Client: The target is a HEAT repeat protein from Gimesia panareensis: MVGVRKTERERMESDEKQVRQAIEYLLGIDKTEHWPATDPPIPMSPEDYGVVSAMSLGKMNVPTAESMAALIYGAIHFDDPYVKIACSEAISDINLKLAKSIFYLQTMDTDSDVRERAFELLWNSDTADLGLARSVRDRLLHDPDEFVRSTASRYIDP

The starting design is a 66-residue minibinder: MSDEFDDEFLRNLFEGMDEEEFEEFLEELKEKRRQLGRGPNTEERIDPAEARFRSVFQRVLEERER

Computed backbone of the complex, before any changes:
């Protein structure tokens, strides 16, 4: 099996390429035109592409400043709520303390699905001290979106 | 740049996974879709992304066994 075993240098180079590719997918650019053809052709949605890229970055052994920057940028600036939440969840796999700050920012997102899901993530990640999560809940009880209000109302102090 | 590039990305992603880990990955992806309003209301169809991921993972498994 020597032919499939990578040297330490080759493994490091492959990991760096994987990270660069995932970052390109998150930060670019119409990636759907670059998905490989399959037989038979299987179209993939742009958001699946971004979500898989975010998950890949979150599972890296050694996060880099660039990979973290891409995840943070994606969590805040991408259009698709799937990708945004996948980015913040990936951050939580790496650094939960940072992820809580990102979830908090996402509870102010223009997309109501992002606000709703980020609040749930914040509440469930802040189990020892619900101070920040309570503050967010109290704000979201007055959210313009009916479903965000309903979700916030279900989270009651123990 | 090339179509092989994207297949290599997925193969590298799946390359250390056993079958249980791969199924957990797929379930995590499906759960994210459901939680954001993309649930299985159209479960009568095979999800194209899942089919592709399974095809790539099967090739990874075959390469391990020769």

How does it sit on the target?

Consultant: It has no reliably predicted pose. All structures and binding changes here are computed, and no measurement confirms them. Each mutant is compared with the template, the best design so far.

Client: Is the binder's Glu15→Lys mutant predicted to bind more strongly?

Consultant: No, it appears comparable. Reversing this charge in helix 1 leaves the pose uncertain.

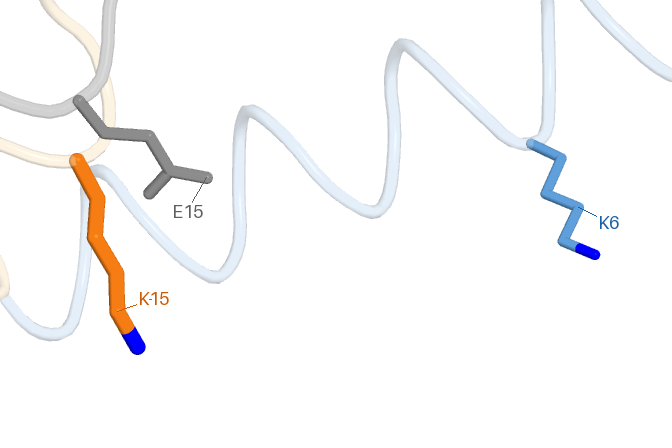
Glu15→Lys near target Lys6, with the old side chain gray, the new one orange and target residues blue. Dashes in these pictures mark polar contacts in a single prediction; only those that persist from model to model count as bonds in the text.

Client: Is Gln35→Leu a worse binder than the template?

Consultant: No, predicted binding is about the same. A hydrophobic side chain at this helix 2 position brings no definite pose.

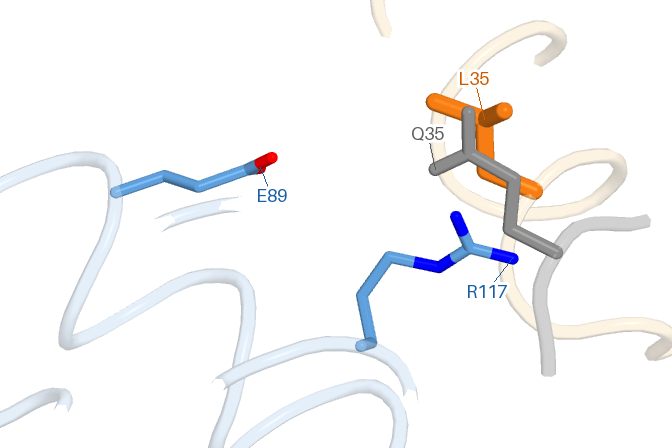
Gln35→Leu with target Glu89 and Arg117.

Client: Does Lys32→Ala/Gln35→Trp make the association less stable?

Consultant: Yes, it is modelled as less stable. Helix 2 loses a charge and gains a bulky ring, but no dependable contacts explain the drop.

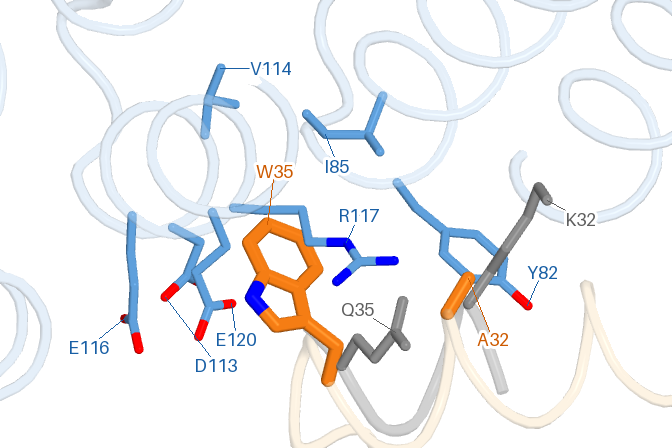
Lys32→Ala/Gln35→Trp with target residues including Tyr82, Ile85 and Arg117.

Client: How does predicted affinity change with Ala51→Ser?

Consultant: It falls. Helix 3 gains a hydroxyl, but with the pose unresolved, the cause is unclear.

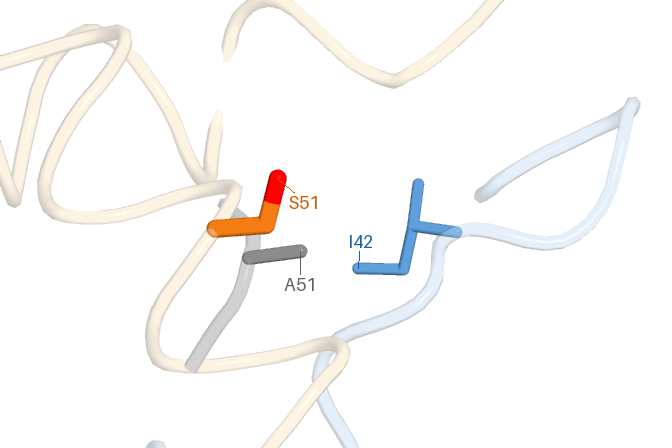
Ala51→Ser with target Ile42.

Client: Does Glu8→Trp/Lys32→Ile enhance binding?

Consultant: No, it reduces predicted binding. Charges in helices 1 and 2 become hydrophobic, and there is still no trustworthy pose to interpret.

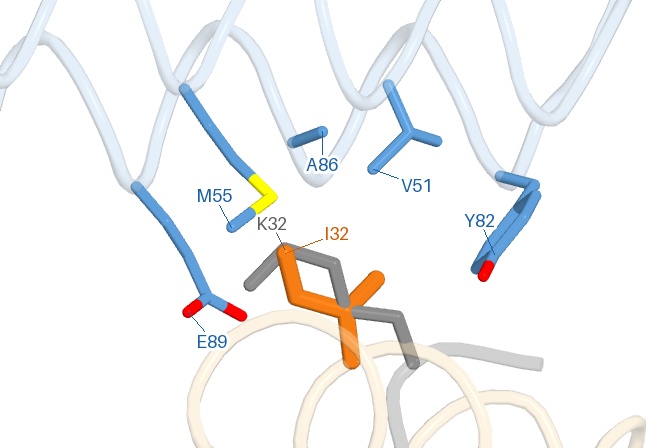
Lys32→Ile with target Val51, Met55, Tyr82, Ala86 and Glu89.

Client: Evaluate Leu29→Phe/Arg33→Lys: better, worse or equivalent?

Consultant: Far better in the prediction, and it becomes the template. Helix 2 now has a defined seat. Binder Phe29 lies against target Asp48, Val51, Val52 and Met55, a mostly hydrophobic patch suited to an aromatic ring. Binder Lys33 forms a salt bridge with target Asp48 and rests on target Tyr82. The substitutions arrive together, so neither takes sole credit.

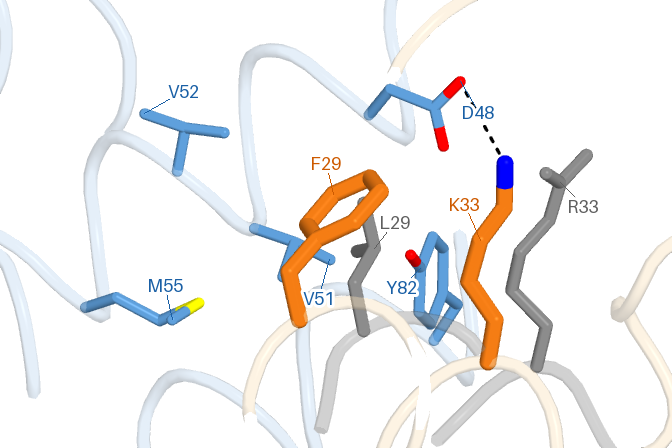
Leu29→Phe/Arg33→Lys with target Asp48, Val51, Val52, Met55 and Tyr82.

Client: Is Arg52→Tyr predicted to bind more strongly?

Consultant: Yes, it appears stronger and is carried forward. In helix 3, the arginine only grazes the target's Pro43 and Met44, whereas tyrosine settles against both and Ile42. This nonpolar loop probably prefers a ring to a charge. Binder Asp7 also gains a hydrogen bond to target Tyr49, and repulsion between binder Asp47 and target Asp48 disappears.

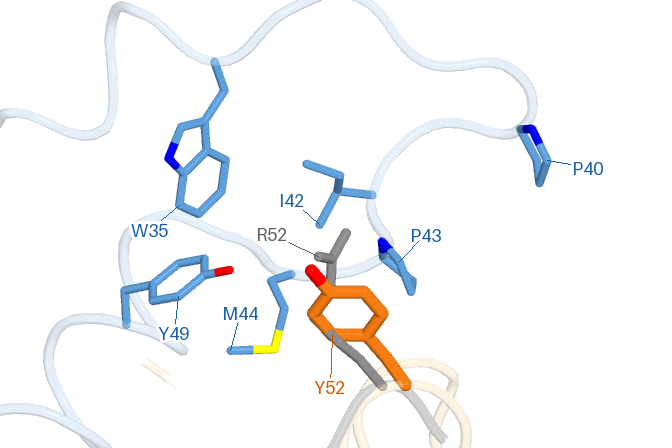
Arg52→Tyr with target residues including Ile42, Pro43 and Met44.

Client: Is Phe5→Tyr/Phe29→Met worse than this template?

Consultant: Yes, it is predicted to bind worse. Binder Tyr5, in a loop, keeps the contacts with target Pro36, Thr38 and Ile42. Binder Met29 holds the hydrophobic patch but misses target Asp48, and binder Leu10 leaves target Tyr49. A flexible chain may fill the patch less well than a ring, though the tyrosine could contribute.

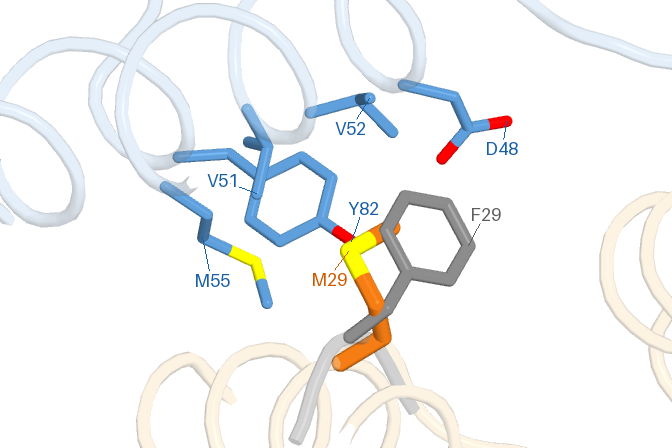
Phe29→Met with target Asp48, Val51, Val52, Met55 and Tyr82.

Client: Does Glu8→Ala/Glu28→Lys destabilize the association?

Consultant: Yes, sharply, in the model. Binder Glu8 only brushes target Lys17, but binder Glu28, in helix 2, lies on target Met55 and pairs with target Lys59. Lysine loses that salt bridge and most of the packing, which probably outweighs escaping repulsion from target Asp93. Binder Asp7, Phe9 and Leu10 also let go of target Tyr49.

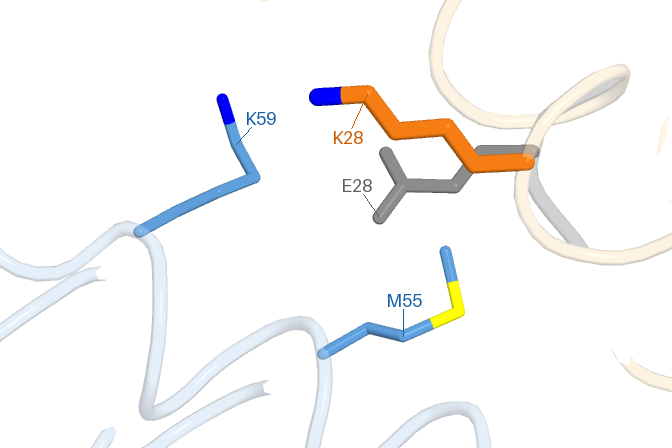
Glu28→Lys with target Met55 and Lys59.

Client: Describe the change in predicted affinity from Leu10→Phe/Lys33→Arg.

Consultant: It falls steeply. Binder Arg33 keeps lysine's contacts, and binder Phe10, in helix 1, reaches beyond target Tyr49 to Met44 and Val52. However, binder Asp7 and Phe9 lose target Tyr49. The larger ring may displace its neighbors, although the arginine cannot be cleared of blame.

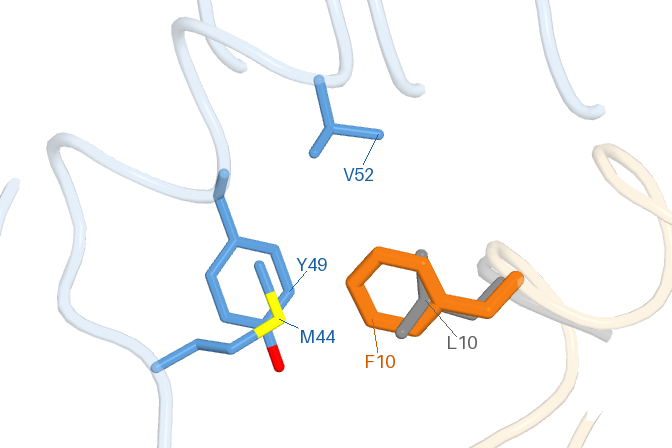
Leu10→Phe with target Met44, Tyr49 and Val52.

Client: Does Lys32→Tyr/Ala49→Gly enhance binding?

Consultant: No, predicted binding drops greatly. Binder Tyr32 touches more of the target, including Ile85, but gives up lysine's salt bridge to target Glu89. Binder Gly49 loses alanine's light contact with target Pro43 and Met44, and may loosen helix 3. The pose shifts, with binder Phe29 leaving target Val52, so extra packing apparently fails to compensate.

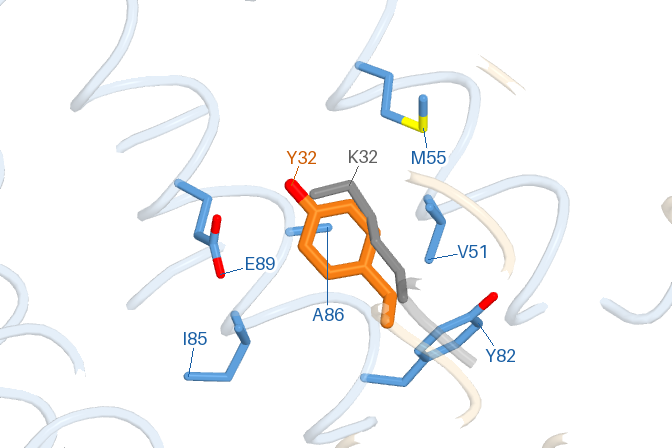
Lys32→Tyr with target residues including Met55, Ile85 and Glu89.

Client: Is Leu36→Gln better, worse or equivalent?

Consultant: Equivalent, as predicted, so the template stays. In helix 2, leucine touches target Tyr82, Ile85 and Arg117, while glutamine keeps only Tyr82. The lost packing seems to matter little, or is offset by binder Leu13 meeting target Ser56.

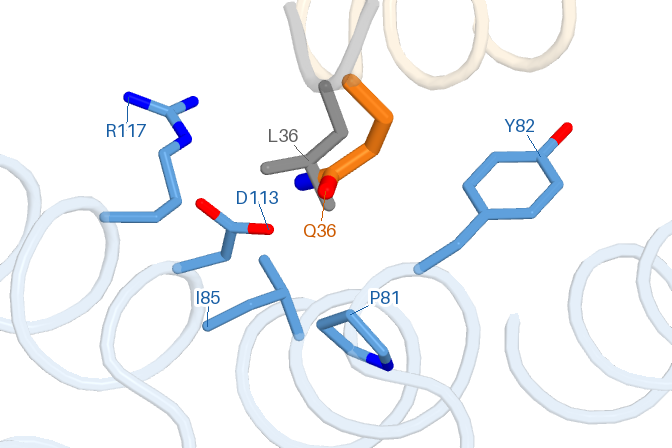
Leu36→Gln with target residues including Tyr82, Ile85 and Arg117.

Client: Is Leu10→Arg predicted to bind more strongly?

Consultant: No, it appears far weaker. Leucine sits against target Tyr49, but arginine finds no lasting partner. Binder Asp7 loses its hydrogen bond, and binder Phe9 leaves target Gln21 and Ala22. This single substitution suggests that a compact hydrophobic side chain here helps seat helix 1.

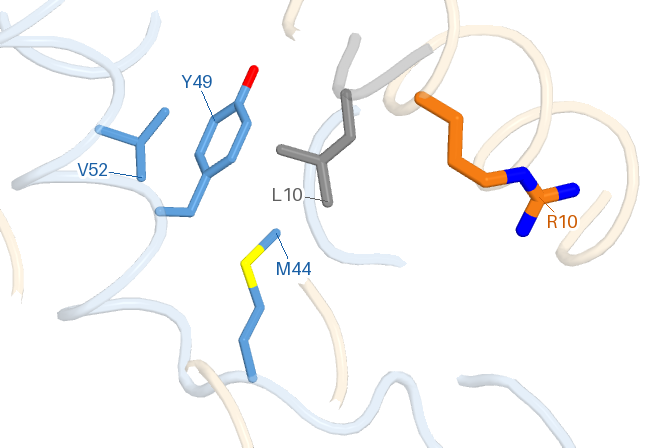
Leu10→Arg with target Met44, Tyr49 and Val52.

Client: Is Asp7→Gln/Lys33→Thr a worse binder?

Consultant: Yes, far worse in the model. Neither new side chain holds the target, so the hydrogen bond to its Tyr49 and the salt bridge to its Asp48 both vanish. The pose moves, and binder Arg38 pairs with target Glu116 without rescuing it. Either lost anchor could be responsible.

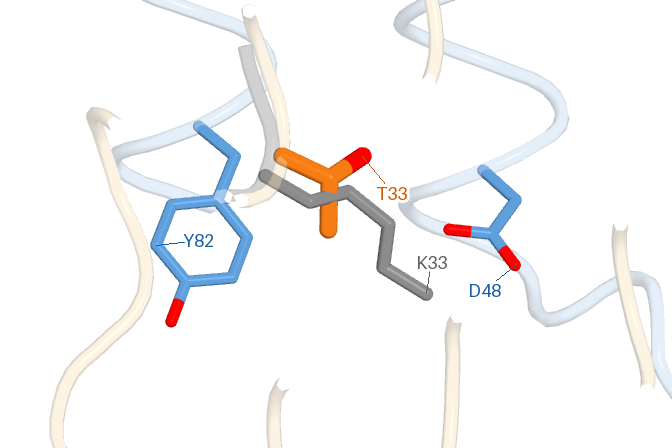
Lys33→Thr with target Asp48 and Tyr82.

Client: Does Pro48→Glu/Phe53→Gln make the association less stable?

Consultant: No, it is predicted to be more stable, and this becomes the template. In helix 3, binder Glu48 rests on target Pro43, which proline hardly reaches. Binder Gln53 keeps target Met44 but loses phenylalanine's contact with target Val52. Binder Arg38 gains a salt bridge to target Glu116. A better fit against the target's loop may help, but the substitutions' shares are unknown.

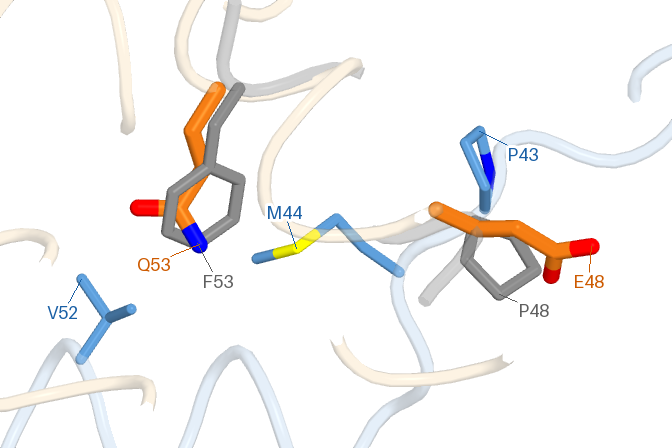
Pro48→Glu/Phe53→Gln with target Pro43, Met44 and Val52.

Client: What does Phe5→Glu/Arg59→Ala do to predicted affinity?

Consultant: It holds steady, and the template is kept. Binder Glu5 gives up phenylalanine's packing on target Pro36, Thr38 and Ile42, while binder position 59 has no persistent contact either way. That packing seems dispensable, unless the alanine offsets its loss.

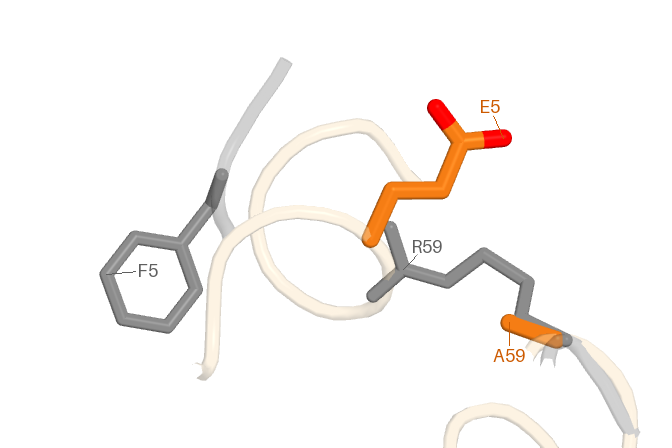
Phe5→Glu/Arg59→Ala, with the old binder laid onto the new pose and no target residue close enough to draw.

Client: Does Glu28→Ala/Glu63→Val enhance binding?

Consultant: No, it greatly reduces predicted binding. Binder Ala28 cannot pair with target Lys59 and scarcely reaches target Met55. Binder Val63, in helix 3, loses only a glancing contact with target Arg5. Both mutants lacking Glu28 fare much worse, which points to that residue, though each carries a second substitution.

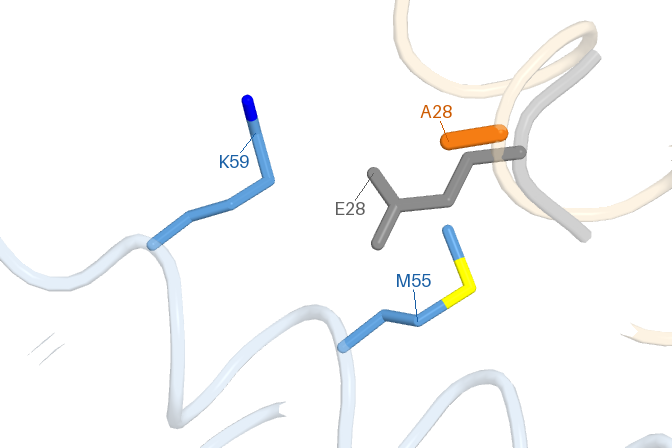
Glu28→Ala with target Met55 and Lys59.

Client: Which design is best overall?

Consultant: The one carrying Leu29→Phe/Arg33→Lys/Pro48→Glu/Arg52→Tyr/Phe53→Gln. It has a confidently modelled interface and is predicted to bind far better than the start.

Its sequence is: MSDEFDDEFLRNLFEGMDEEEFEEFLEEFKEKKRQLGRGPNTEERIDEAEAYQRSVFQRVLEERER

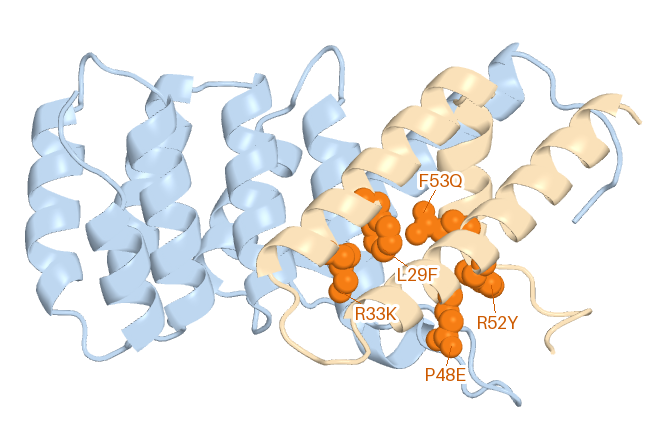
The final complex, with the target pale blue, the binder pale orange and side chains that differ from the start as orange spheres.

Client: What does this target want from a binder?

Consultant: The predictions favor a hydrophobic center bordered by matched charges. In helix 2, binder Phe25 and Phe29 cover target Val52 and Met55, while binder Glu28, Lys32 and Lys33 pair with target Lys59, Glu89 and Asp48, respectively. Around target Tyr49, they favor the binder's hydrogen-bonding Asp7, aromatic Phe9 and compact Leu10. Against the target's Ile42–Met44 loop, they favor a ring at binder position 52, with Glu48 and Gln53 nearby. Binder positions 5 and 36 appear to tolerate polar side chains.

They disfavor arginine at binder position 10 and, on evidence from paired substitutions, a ring there, methionine at 29, or removing the charges that form those salt bridges. Extra contacts bring no predicted gain in mutants that lose these anchors.